# Tuning a minibinder against a Corynebacterium ATP-binding protein

The target is an ATP-binding protein from Corynebacterium, or possibly one domain of it.

Target sequence: MQIKIGFKHNSRELSIQTEKGQDEVVNQLQQFLGSQDDTIVVEGSKGARYLLVRDEVAYVEFGAENKHSVGFI

Starting binder sequence: EHLVRFADGREAPFRVERRLAPNLWRIRAEDGSLILIALDEREQPIDIGGRKIRLVVDANGTLRIYPASDAEYARWLAAQ

This is the structural model for those sequences.
Amino acid sequence: MQIKIGFKHNSRELSIQTEKGQDEVVNQLQQFLGSQDDTIVVEGSKGARYLLVRDEVAYVEFGAENKHSVGFI
Amino acid sequence: EHLVRFADGREAPFRVERRLAPNLWRIRAEDGSLILIALDEREQPIDIGGRKIRLVVDANGTLRIYPASDAEYARWLAAQ
């Protein structure tokens, strides 16, 4: 599953691949964004880890569990 | 839940589903993708994958979604 993260201060989008189920990552990030925690570490595939700063996140887009390929942009 | 329309009558590619917290909204893209939006202000433009929109929380607490121009978004970024 792919998670796309947009930021408040630039137009770049971070794409994270995860092997977790959609409900799990939605709950994790929904809870984080509604909390007072400053940061979260999101674990992606192949051991990748991403530090997100709550105040910098403008949006999170959750894709289907099996992303259709093609078209990076 | 509201469909959003651009000024020219085209439907925006988003529907507002629910406010999850004072600054956190759940919306749905036209392709069914779930999107969480974190707002710092009552009105701000945002670029979602190249789709520039302006988000406005009205006096009733309803999230309204309008189109935004590239110039509007660029001005907002420069002011941050």

All structures and effects on binding here are computed predictions, not measurements.

## Around target Y59 and K8

The first mutant carries D47L and I48K in binder strand 5, where the D47 backbone hydrogen-bonds to target Y59 and I48 rests against the same tyrosine. Predicted binding worsens, so the starting design stays. Neither new residue keeps a steady contact, and the binder shifts. Charged lysine may be a poor partner for the aromatic ring, though either substitution could be responsible.

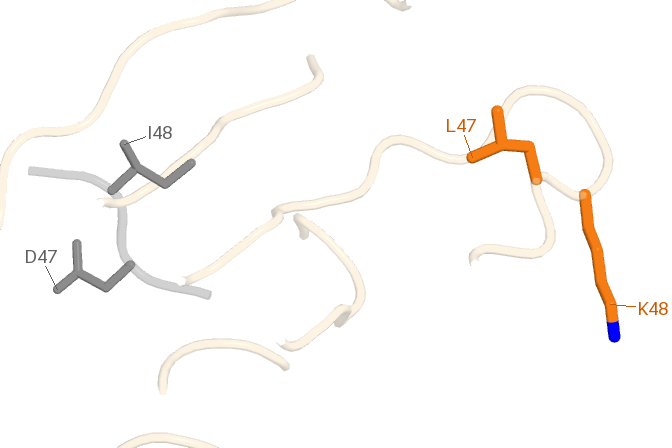
I48K and D47L, with the old binder overlaid on the new pose: old side chains are gray, new ones orange, and no target residue (otherwise blue) is near enough to draw. Here and below, any dashes link polar atoms that lie close in one sampled model; some don't hold up in repeat predictions, and the text doesn't count them.

The next mutant combines I35K, I37E and D40Q. In binder strand 4, I35 lies against target E61 and I37 grazes target A58 and Y59, while loop residue D40 forms a salt bridge with target K8. Predicted binding goes down sharply, and no reliable binding pose emerges. Charging two hydrophobic strand positions while removing a salt bridge is plausibly too disruptive.

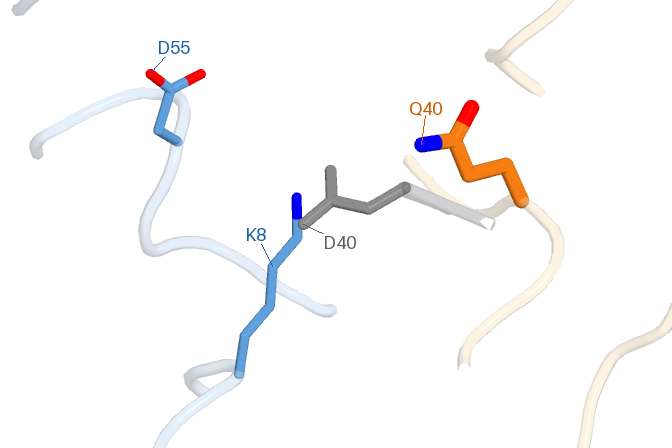
D40Q overlaid on the earlier pose, with target K8 and D55.

D40A, D47G and Y73F alter the binder's salt-bridging aspartate, its backbone link to target Y59, and a helix residue that brushes target N10 and S11. The model suggests they render the binder less potent. A40 still touches target K8 and G47 keeps the backbone bond, but F73 has no steady contact. The lost charge pair is one likely cost.

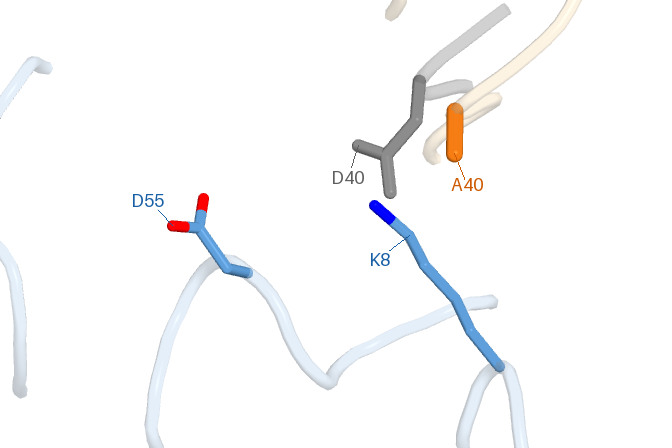
D40A beside target K8 and D55.

L20F, I37K and L77F follow. Binder L20, in strand 2, meets target Q30, I37 skims target A58 and Y59, and helix residue L77 leans on target H9 and N10. Computed binding strength seems lower than for the starting design. Both phenylalanines keep the old contacts and F77 adds target S11, but binder S33 and I35 leave target E61. Gains at one end may not repay losses at the other.

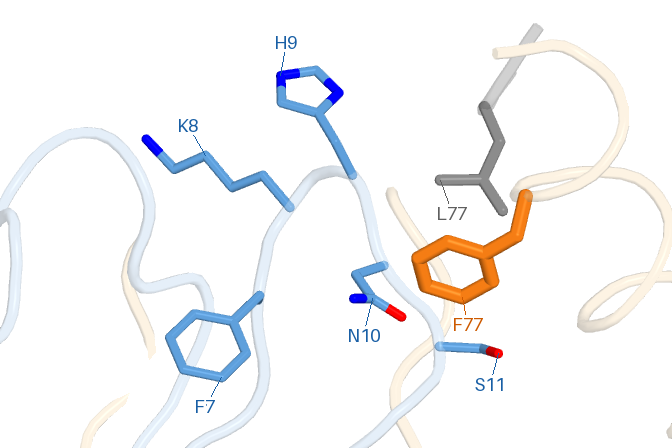
L77F with target F7, K8, H9, N10 and S11.

## The central strand and its flanks

L24V, L36T and I48L change three hydrophobic contacts. Binder L24, in strand 3, touches target L33, and I48 touches target Y59. Binder L36, in strand 4, nestles against target Q30, L33 and F62 and pairs its backbone with target V60. This mutant is predicted to grip far less firmly, and it cannot be placed with confidence. Shorter side chains at 24 and 36, one of them polar, probably leave the hydrophobic patch underfilled.

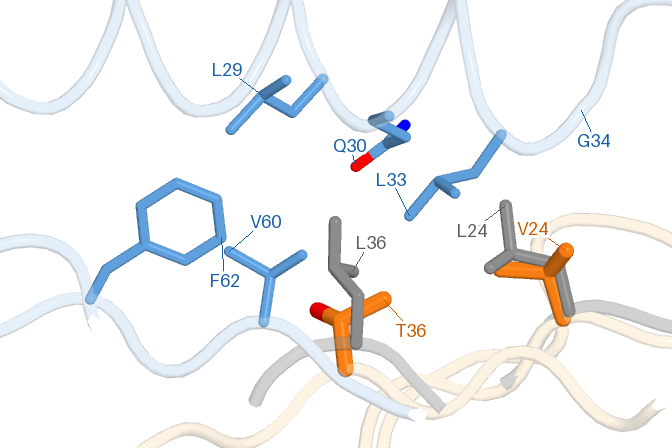
L36T and L24V overlaid on the earlier pose, with target L29, Q30, L33 and F62.

I48D, R51N and Q80S replace a contact with target Y59, a strand 6 salt bridge to target E61, and the binder's C-terminal contact with target H9. The computed call: far worse, leaving the starting design as the best so far. No dependable pose is found. Adding a negative charge and removing a positive one near target E61 may cause repulsion.

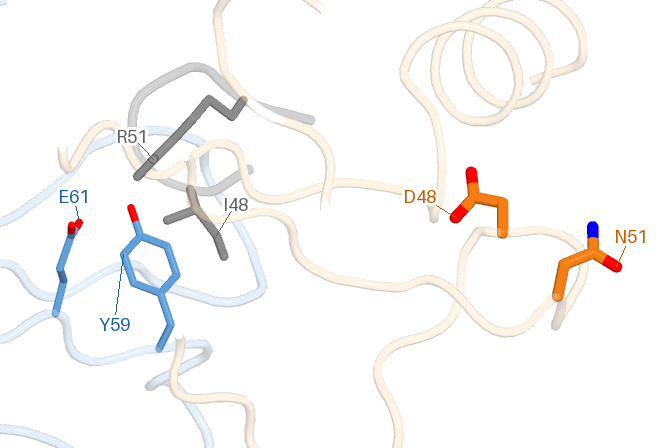
I48D and R51N overlaid on the earlier pose, with target Y59 and E61.

## The binder helix and the target's K8 loop

R10S, I46V and W76Y come together. Binder R10, in strand 2, has no steady target contact, I46 in strand 5 covers target A58 and Y59, and helix residue W76 only just reaches target K8. Predicted binding improves, and all three are carried forward. V46 keeps target Y59, while Y76 settles against target K8 and H9, with a backbone hydrogen bond to the latter. The smaller ring may fit this loop better, though its effect is not isolated.

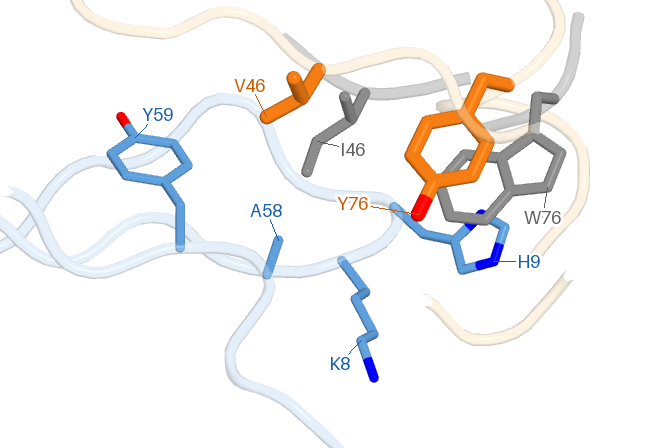
I46V and W76Y with target K8, H9, A58 and Y59.

On that design, H2E changes a strand 1 residue with no steady target contact, and Y76W reverts the tyrosine lying against target K8 and H9. Predicted binding goes down, so neither is kept. W76 again only grazes target K8, and binder Y73 loses a hydrogen bond to the backbone of target N10. This supports tyrosine at 76, although H2E may contribute.

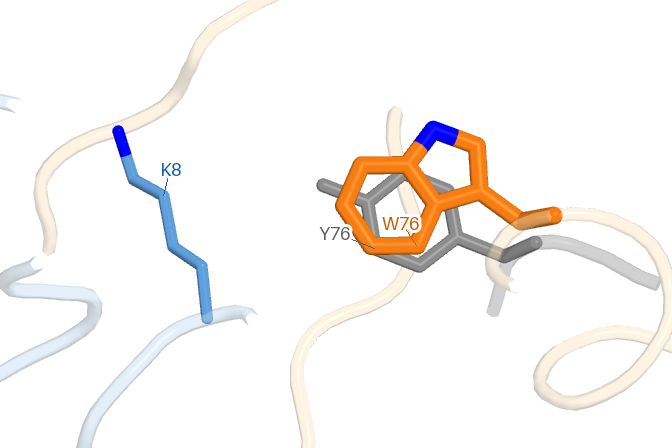
Y76W beside target K8, with the old binder overlaid on the new pose.

## The binder's sheet and its loops

L39F enlarges a binder loop residue that brushes target K8, and I48M replaces the isoleucine on target Y59. The pair is predicted to render the binder far less potent than the best design so far. No trustworthy pose results, so contacts cannot explain the loss. Hydrophobic character alone may not be enough at these positions.

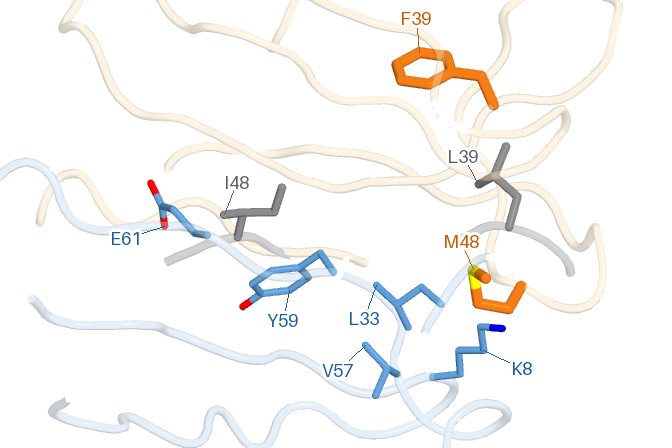
I48M and L39F overlaid on the earlier pose, with target K8, L33, V57, Y59 and E61.

L24F, L36V and D40A revisit the two binder leucines on target L33 and the salt bridge to target K8. Modelled binding strength seems far lower than for the best design so far, and the binder's placement becomes uncertain. Reshaping both leucines may spoil the hydrophobic fit just as the charge pair disappears.

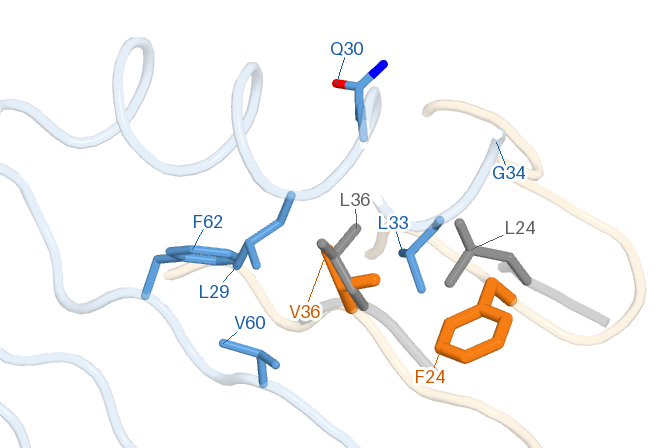
L36V and L24F with target L29, Q30, L33 and F62.

H2Q and I53L sit in binder strands 1 and 6, where neither old residue steadily touches the target. They yield a binder expected to grip more firmly, which becomes the best design so far. The new residues make no steady contact either, so the interface does not explain the gain. An effect on the binder's own fold is possible.

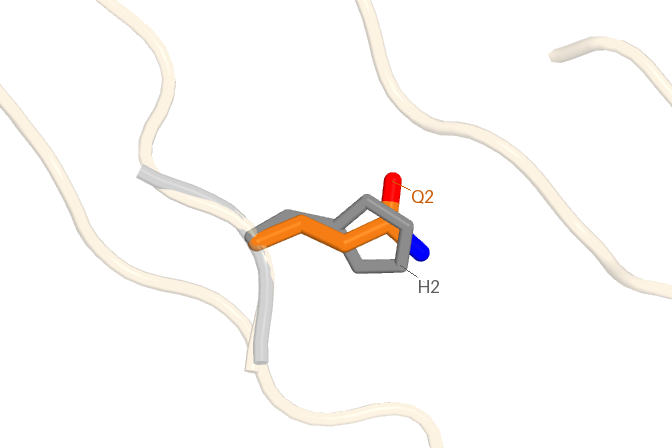
H2Q, with no target residue near enough to draw.

S33P, I48Y and G49S are tried on this new background. Binder S33, in strand 4, lies against target E61, I48 rests on target Y59, and the G49 backbone hydrogen-bonds to that tyrosine. The predicted verdict: far worse, with no convincing pose. Proline lacks a backbone NH and may distort the pairing strand, while the other two substitutions may crowd target Y59.

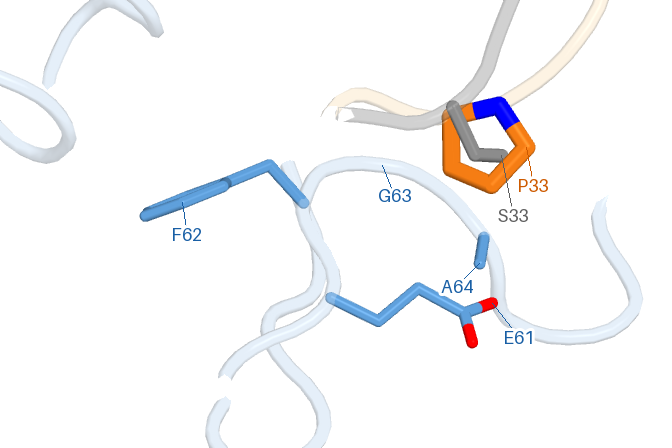
S33P with target E61, F62, G63 and A64.

## The target helix and the interface rim

L24S and R26L both lie in binder strand 3, where L24 touches target L33 and R26 hydrogen-bonds to target Q30. Predicted binding worsens greatly. S24 scarcely reaches target L33, L26 trades the hydrogen bond for contact with target V26, and binder L36 loses target Q30. This helix seems to favor a hydrophobic partner and a polar one side by side.

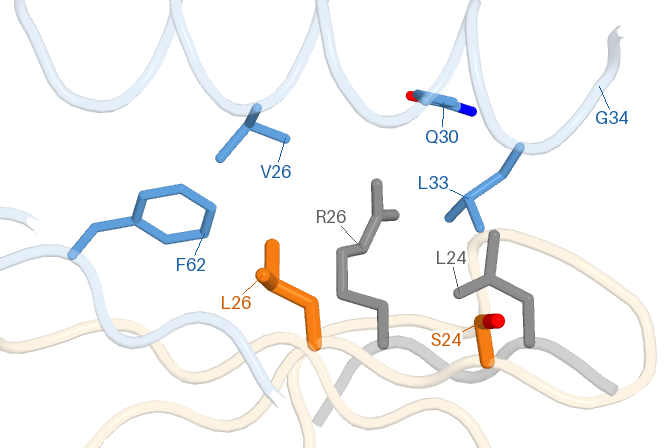
L24S and R26L with target V26, Q30, L33 and F62.

V46P, I48P and G49D replace three binder residues that engage target Y59, two through packing and one through its backbone. Computed binding goes down steeply. None of the new residues holds a steady contact, and the pose shifts. Binder D47 loses its bond to target Y59, and D40 its salt bridge to target K8. Two prolines probably deform strand 5.

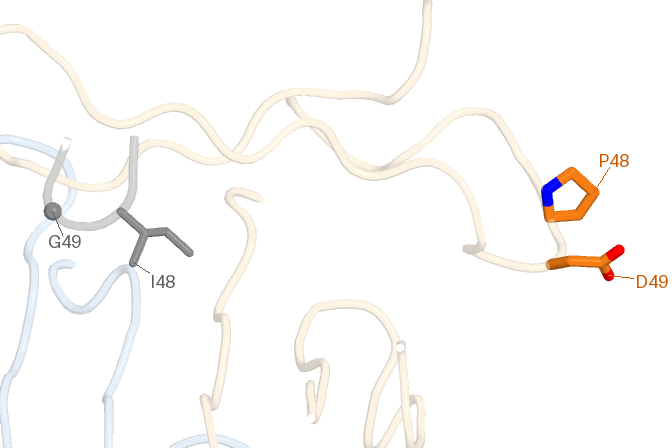
I48P and G49D, with the old binder overlaid on the new pose and no target residue near enough to draw.

E30D, P45M and V57R fall in a binder loop, strand 5 and strand 6, all at positions without steady target contact. The model suggests they render the binder more potent, and all three are kept. The new residues likewise lack steady contacts. Binder D31 now sits near the like-charged target E61, and D40 stops packing against target K8 but keeps the salt bridge. These changes do not explain the gain.

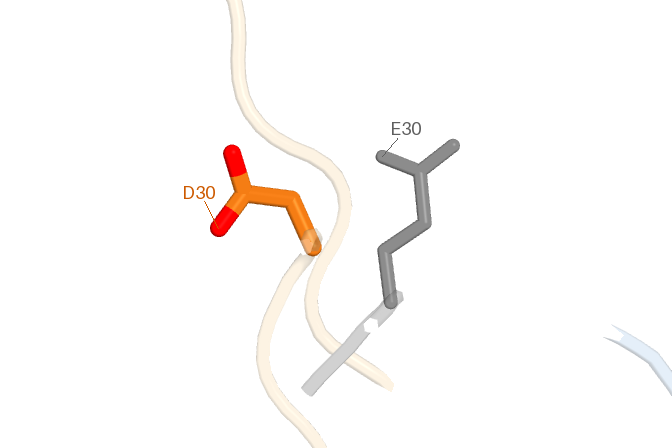
E30D, with no target residue near enough to draw.

R26Q, G32Q and L36W are made on that design. Binder R26 hydrogen-bonds to target Q30, G32 in strand 4 skims target N66 and K67, and L36 sits among target L29, Q30, L33 and F62. Predicted binding strength seems far lower than for the best design so far. Q26 loses the hydrogen bond, and Q32 only brushes target K67. W36 keeps its contacts and adds target V26, but binder L34 loses that residue and the pose shifts. Tryptophan may be too bulky here, and glutamine at 26 too short.

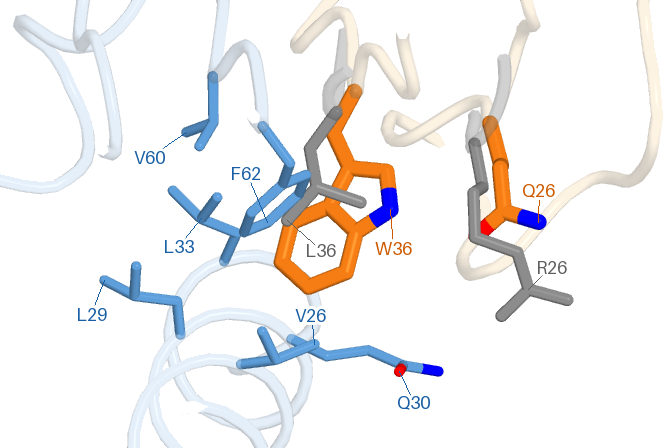
L36W and R26Q with target V26, L29, Q30, L33, V60 and F62.

## The whole interface

The best design overall carries H2Q, R10S, E30D, P45M, I46V, I53L, V57R and W76Y. It is predicted to bind far better than the start, with a confidently modelled interface.

Final sequence: EQLVRFADGSEAPFRVERRLAPNLWRIRADDGSLILIALDEREQMVDIGGRKLRLVRDANGTLRIYPASDAEYARYLAAQ

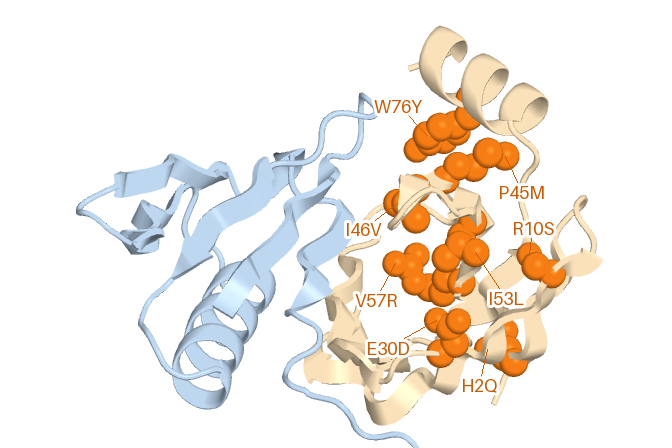
The final complex, with the target pale blue, the binder pale orange and side chains that differ from the start as orange spheres.

The predictions favor a binder strand that pairs with the target's, joining the backbones of binder L34, L36 and A38 to target F62, V60 and A58. Against the target helix, they favor leucines at binder 24 and 36, with arginine at 26 reaching target Q30. Target Y59 is best served by branched hydrophobic residues, binder V46 and I48, and target K8 by the acidic binder D40. Tyrosine looks preferable to tryptophan at binder 76, although in the final model it is binder Y73, L77 and Q80 that hold the target's H9 to S11 loop.

The predictions disfavor prolines in the contacting strands, charges at binder 35, 37 or 48, and resizing binder L24 or L36. Every mutant that replaces binder I48 fares worse, even with leucine or methionine. Because substitutions always come in groups, these preferences are inferences. The predicted gains come from mutants that preserve the central contacts and change the rim or positions away from the target.